# Nanobody design against ribosomal protein uL18

The nanobody covered a mostly helical surface of uL18, a large ribosomal subunit protein from Lachnoclostridium phytofermentans. Nonpolar side chains lay among charged ones there, with a few loop residues completing the site. All structures and outcomes described here were computed, and none was measured in an experiment.

Target sequence: MVKKVNKSEVRIKKHNRIRNRFSGTPTRPRLAVFRSNNHMYAQIIDDTVGNTLVSASTLEKGVKAELEKTNDVAAAAMLGTVIAKKALEKGITTVVFDRGGFIYQGKVQALAEAAREAGLNF

Starting nanobody: QVQLVESGGGLVQAGGSLRLSCAASGSISSINLMGWYRQAPGKERELVAAIMIRRGIGYYADSVKGRFTISRDNAKNTVYLQMNSLKPEDTAVYYCAAFDSVTLRRYWGQGTQVTVSS

Predicted complex (target, then binder):
Amino acid sequence: MVKKVNKSEVRIKKHNRIRNRFSGTPTRPRLAVFRSNNHMYAQIIDDTVGNTLVSASTLEKGVKAELEKTNDVAAAAMLGTVIAKKALEKGITTVVFDRGGFIYQGKVQALAEAAREAGLNF
Amino acid sequence: QVQLVESGGGLVQAGGSLRLSCAASGSISSINLMGWYRQAPGKERELVAAIMIRRGIGYYADSVKGRFTISRDNAKNTVYLQMNSLKPEDTAVYYCAAFDSVTLRRYWGQGTQVTVSS
């Protein structure tokens, strides 16, 4: 009798493992980065209550107006600066960086380094 | 209030090399990223390479990885693009750009022509 591998259980376990590495708290909320084909998004999340405390994206009018492209390294650096400024305005100074399974290089690195430069600790 | 002056463009045979320079002056204390964009006739302007000024971390478009190197000389407030193994498809006007992390403004140089003949 051949035992079948449950592929949905494998996917759920993989997702749970990623989320468990980067759990945000009220004193160190989670800085998460997402991307689509054309845009980038950043959120600062309190995972204890499931609330997004601060968000920014390259869709925002003031951000988009200063970008040649919304999905390159320059866009990532600008987004990092913007999310950090918004966080500091709300008294959030320290976060846990969730790179979303991406290697710390390229756009992800540019965003993180710009956020640190703007004064966010992680 | 930020001035960017490019130099080093010109005509070169395929397989050759050029070194572009971009000197920054003016109110540059909050510039955190500098880089090079290029625009070929009839094409959109595209990022070629960028460097985080304070940490020296460089970033490259896939089309130039392994051939181009971005570097900085912070004493001279100058960023360089070393372009090796040039191809005709690298022909473009190359623009220096700088990003101000306080004002969130981007500044451009006037551009320098690079022409790669086959």
């Amino acid at each position: 009798m051949v035992k079948k591998v449950n592929k949905s259980e494998v996917r759920i376990k993989k997702h749970n493992r990623i989320r468990n590495r980067f759990s945000g708290t009220p004193t160190r909320p989670r800085l998460a980065v997402f991307r689509s084909n054309n845009h980038m998004y950043a959120q600062i999340i309190d995972d204890t209550v499931g609330n997004t405390l601060v968000s920014a994206s390259t869709l925002e009018k003031g951000v988009k107006a200063e970008l040649e492209k919304t999905n390159d390294v320059a866009a990532a650096a600008m987004l990092g600066t913007v999310i950090a400024k918004k966080a500091l305005e709300k008294g959030i100074t320290t976060v846990v960086f969730d790179r979303g399974g991406f290697i710390y290089q390229g756009k992800v690195q540019a965003l993180a380094e710009a956020a640190r430069e703007a004064g966010l600790n992680f | 209030q930020v001035q960017l002056v490019e130099s080093g463009g010109g005509l070169v045979q395929a397989g050759g090399s050029l070194r572009l320079s971009c000197a920054a002056s003016g109110s540059i204390s909050s510039i955190n990223l500098m880089g090079w964009y290029r625009q070929a006739p009839g094409k959109e302007r595209e990022l070629v390479a960028a460097i985080m000024i304070r940490r020296g971390i460089g970033y490259y478009a896939d089309s130039v990885k392994g051939r181009f190197t971005i570097s900085r000389d912070n004493a001279k407030n100058t960023v360089y693009l070393q372009m090796n193994s040039l191809k005709p498809e690298d022909t473009a006007v190359y623009y220096c750009a700088a990003f101000d992390s306080v004002t969130l403004r981007r500044y451009w140089g006037q551009g320098t022509q690079v022409t790669v003949s086959s």

Residues are numbered sequentially along each chain, without an antibody numbering scheme. Swaps were always in the binder, and each round was compared with the incumbent, the best design up to that point.

## Round 1: Y59F and R106N

Binder Y59, in CDR2, lay against target V73, G106, Q109 and A110 and hydrogen-bonded to the A110 backbone. Binder R106, in CDR3, touched target L67 and bonded to the E66 backbone. The pair brought a predicted gain and became the incumbent. F59 kept the packing without the hydrogen bond, while N106 bonded to target E66 through both side chain and backbone. This round alone could not apportion the credit.

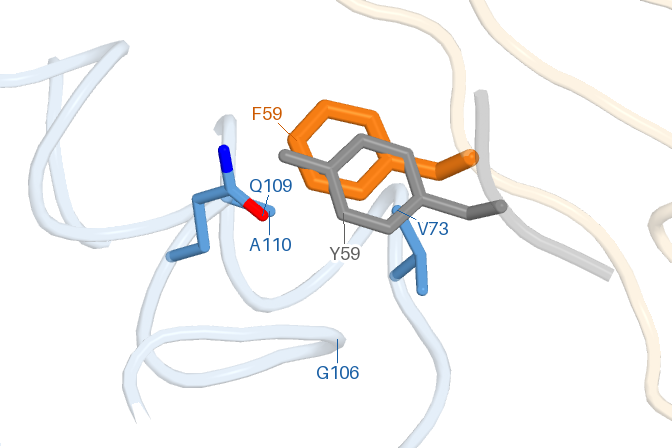
Y59F beside target V73, G106, Q109 and A110, with the old side chain gray, the new one orange and target residues blue. Here and below, any dashes link polar atoms that lie close in one sampled model; some don't hold up in repeat predictions, and the text doesn't count them.

## Round 2: R55E

Binder R55, in CDR2, formed a salt bridge with target E113. Reversing its charge caused a large predicted loss. E55 sat close to target E113 and E117, so repulsion probably replaced attraction. A new salt bridge from binder R54 to E117 did not compensate.

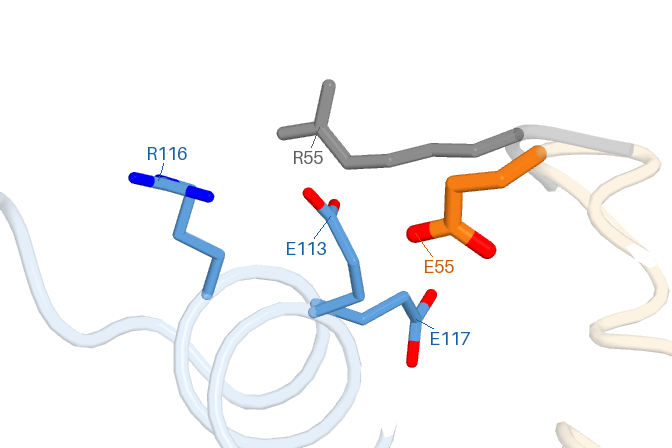
R55E near target E113, R116 and E117.

## Round 3: F99H

In CDR3, binder F99 rested on target M78 and T81. Histidine gave a predicted loss. It retained M78 but no longer reached T81, suggesting that a smaller, more polar ring covered this patch less well.

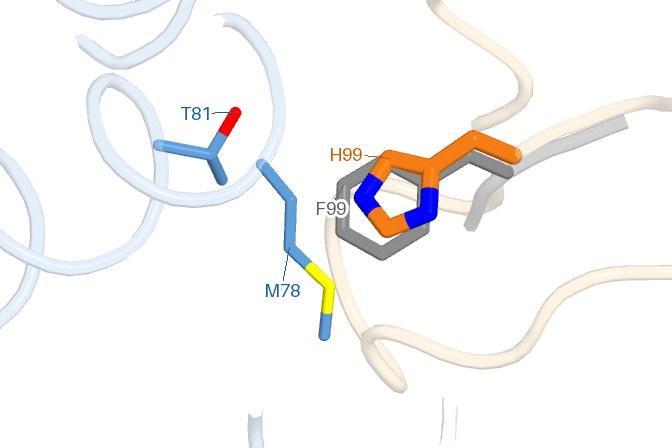
F99H with target M78 and T81.

## Round 4: M52K

Binder M52, in CDR2, nestled against target A110, E113, A114 and E117. The predicted loss with lysine was large, and the complex could not be modelled with confidence. Despite the nearby glutamates, a charge may have been costly to bury beside the alanines.

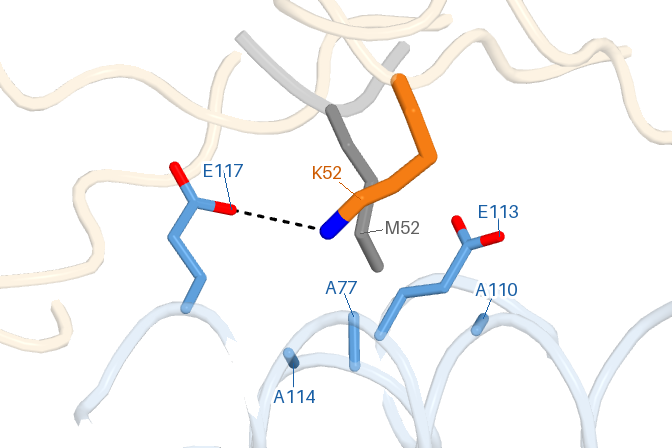
M52K among target A77, A110, E113, A114 and E117.

## Round 5: L104Y

Binder L104, in CDR3, contacted target V82 and K85. Tyrosine produced a predicted loss. It kept V82 and exchanged K85 for M78, perhaps because the bulkier ring could not sit where leucine had.

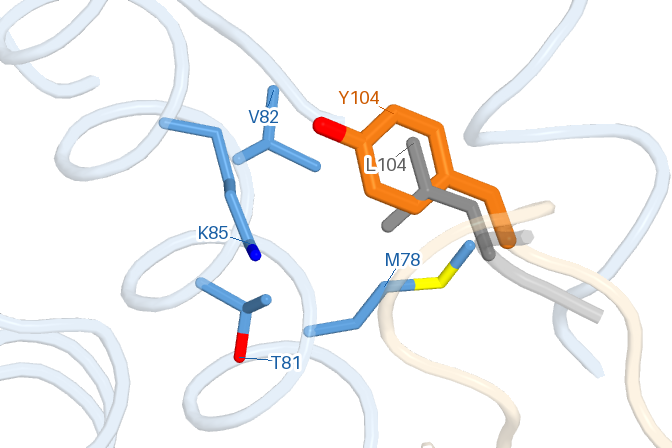
L104Y beside target M78, T81, V82 and K85.

## Round 6: F99G and R105Q

Binder F99 covered target M78 and T81, and binder R105, also in CDR3, made a salt bridge with target E66. Replacing both led to a large predicted loss. G99 had no lasting contact and Q105 only grazed E66. Either the missing ring or the missing charge could have contributed.

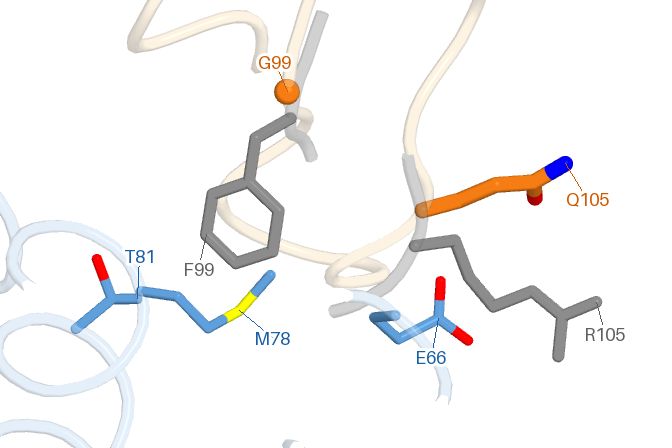
F99G and R105Q with target E66, M78 and T81.

## Round 7: F59V and L104E

Binder F59 spanned target V73, G106, Q109 and A110, while binder L104 met target V82 and K85. A large predicted loss followed. V59 reached only V73 and A110, and E104 formed a salt bridge with K85 but left V82. The new charge pair apparently could not offset the reduced packing, though neither swap was tested alone.

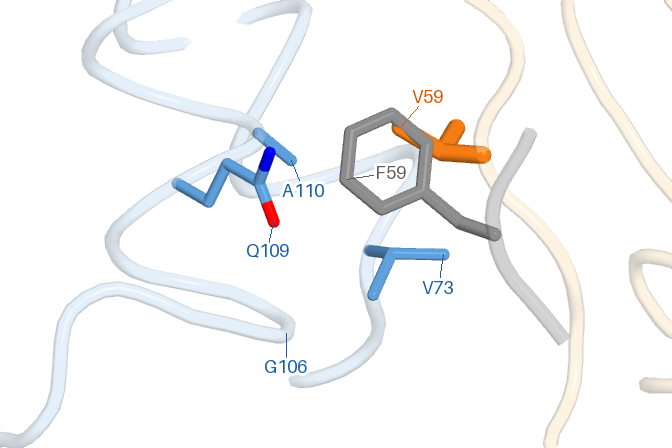
F59V beside target V73, G106, Q109 and A110.

## Round 8: F59Y

This swap returned tyrosine to binder position 59, where phenylalanine lay on target V73, G106, Q109 and A110. The prediction was essentially unchanged, and F59 stayed. Y59 packed the same way and restored the bond to the A110 backbone, so its hydroxyl seemed dispensable. That pointed to R106N as the likely source of the gain in round 1.

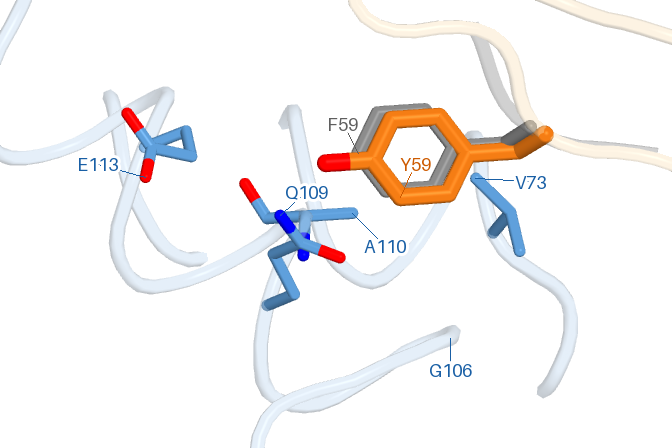
F59Y with target V73, G106, Q109, A110 and E113.

## Round 9: F99H and R105D

Binder F99 sat on target M78 and T81, and binder R105 paired with target E66. Together the swaps gave a large predicted loss, with no reliable model of the complex. F99H alone had cost less, so placing an acid near E66 probably added to the damage.

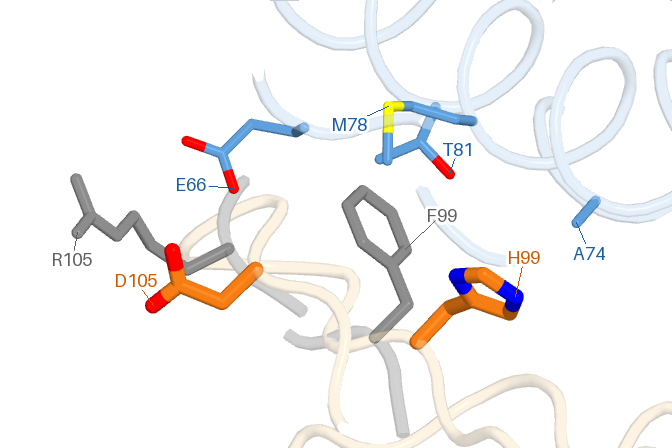
F99H and R105D near target E66, A74, M78 and T81.

## Round 10: V102D

Binder V102, in CDR3, only brushed target K85. Aspartate made no appreciable predicted difference and was not kept. It stayed just as marginal to K85 and formed no salt bridge, suggesting that this side chain contributed little.

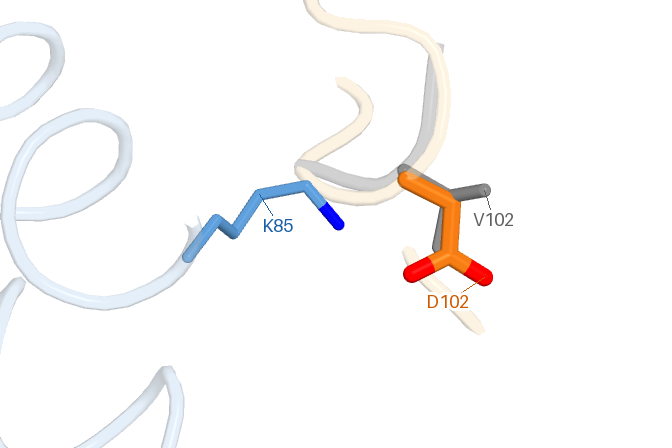
V102D near target K85.

## Round 11: N32Q and I53L

Binder N32, in CDR1, hydrogen-bonded to target T81, and binder I53, in CDR2, skimmed target E117. The result was a predicted tie, so the incumbent stood. The longer Q32 kept T81, bonded to E117 and touched A114, while L53 made no consistent contact. The added contacts brought no evident benefit.

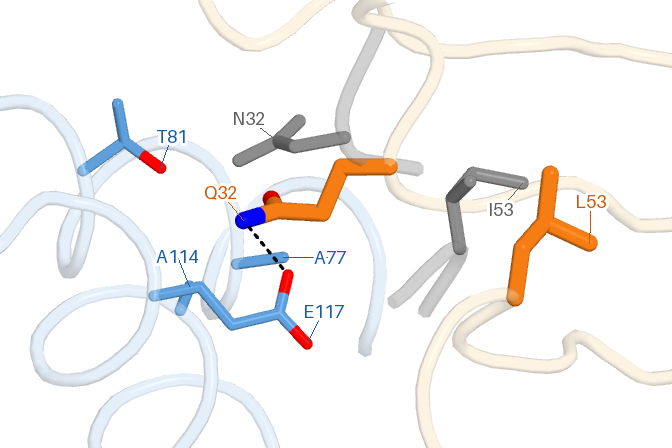
N32Q and I53L with target A77, T81, A114 and E117.

## Round 12: R55N and R105D

Binder R55 and R105 formed salt bridges with target E113 and E66, respectively. Swapping both resulted in a predicted loss. N55 hardly reached E113, D105 had no stable contact, and binder N106 lost its bond to the E66 backbone. Binder E44 also came near the like-charged target E68. Losing the salt bridges was a plausible cause, but their shares could not be separated.

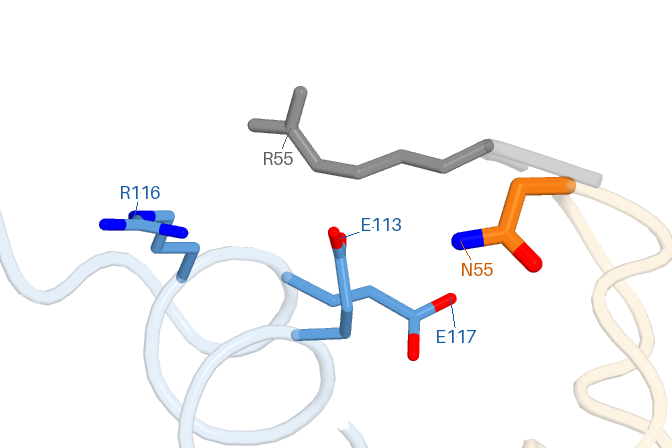
R55N near target E113, R116 and E117.

## Round 13: F59A

The ring of binder F59 covered target V73, G106, Q109 and A110. Cutting it back to alanine caused a large predicted loss and left the binder's placement uncertain. Since phenylalanine and tyrosine had performed alike, the ring itself appeared to be what this patch needed.

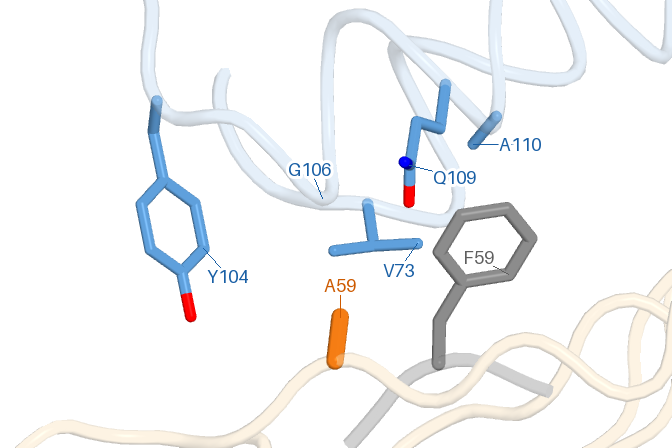
F59A with target V73, Y104, G106, Q109 and A110.

## Round 14: I53L and I57L

In CDR2, binder I53 made glancing contact with target E117, and binder I57 leaned on target E113. The two leucines left the prediction about level and were not carried forward. L53 had no persistent contact, while L57 touched Q109 as well as E113. Both positions seemed to tolerate this modest change of shape.

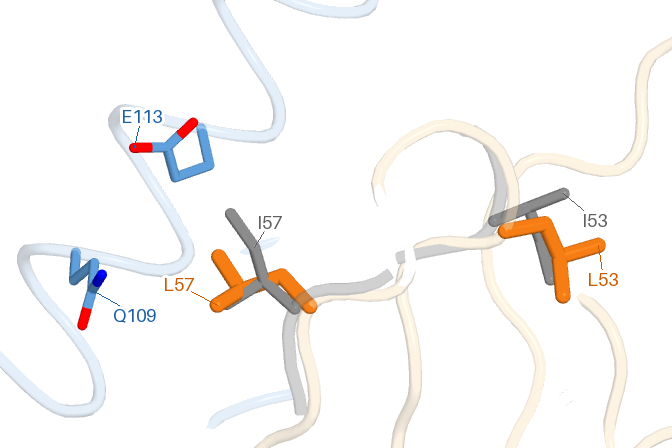
I57L and I53L near target Q109 and E113.

## Round 15: M52L

Binder M52 lay against target A110, E113, A114 and E117. Leucine delivered a predicted gain and joined the incumbent. L52 kept these partners except A110. Elsewhere, binder N32 and the I53 backbone engaged target E117, binder L47 reached target A74, and binder F59 lost target G106. A shorter, branched nonpolar side chain may have let the neighboring residues settle more closely.

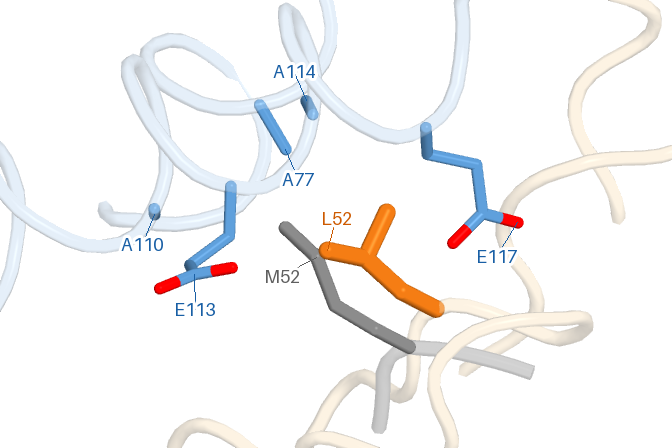
M52L among target A77, A110, E113, A114 and E117.

## Round 16: I53Y and F99M

Binder I53 now bonded to target E117 through its backbone, and binder F99 still covered target M78 and T81. This combination was a predicted loss. Y53 scarcely touched E117, and M99 held only M78. The loss of T81 echoed F99H, although either swap could have been responsible.

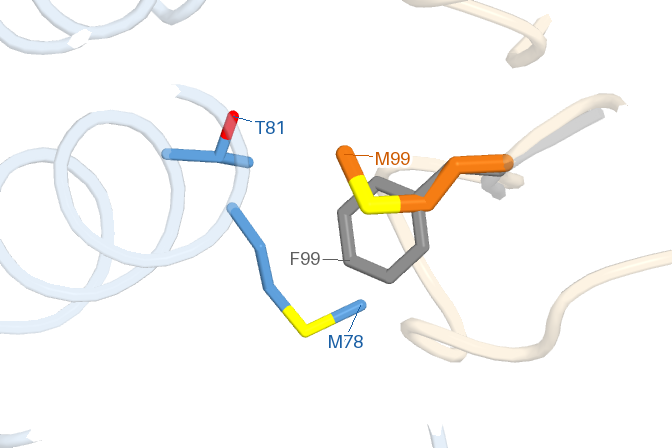
F99M with target M78 and T81.

## Round 17: L52R

Binder L52 fitted against target E113, A114 and E117. With arginine came a predicted loss. R52 kept A114 and formed a salt bridge with E117, but left E113, and binder N32, L33 and L47 lost contacts with target T81, A77 and A74, respectively. As with lysine, a long charged side chain seemed to suit this spot poorly, even with an acidic partner available.

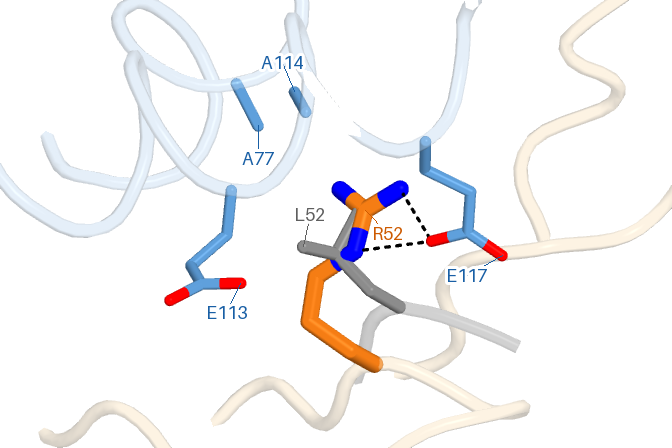
L52R among target A77, E113, A114 and E117.

## The best design

The round 15 design was the best overall. It carried M52L, Y59F and R106N, had a confidently modelled interface, and represented a large predicted gain over the start.

Final nanobody: QVQLVESGGGLVQAGGSLRLSCAASGSISSINLMGWYRQAPGKERELVAAILIRRGIGFYADSVKGRFTISRDNAKNTVYLQMNSLKPEDTAVYYCAAFDSVTLRNYWGQGTQVTVSS

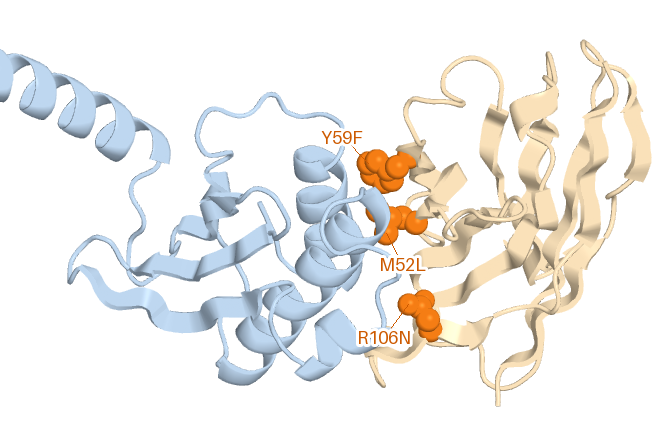
The final complex, with the target pale blue, the binder pale orange and the side chains that differ from the start as orange spheres.

## What this target wants

The predictions favored nonpolar packing supported by complementary charges. Binder position 59 called for an aromatic ring, either phenylalanine or tyrosine, over target V73, Q109 and A110. Position 52 did best with leucine against target E113, A114 and E117. Phenylalanine at 99, on target M78 and T81, and leucine at 104, on target V82, were never bettered.

Among the polar contacts, the predictions favored binder R55 opposite target E113 and, by inference, binder N106 beside target E66. Keeping binder R105 also looked prudent, though it was never changed alone and its salt bridge was not seen in the final model. Binder positions 32, 53, 57 and 102 accepted some swaps without predicted benefit.

The predictions argued against a small side chain at binder position 59, a positive charge at 52, tyrosine at 104, reduced coverage at 99, and acids facing the target's glutamates. A new salt bridge did not rescue designs that gave up nonpolar packing.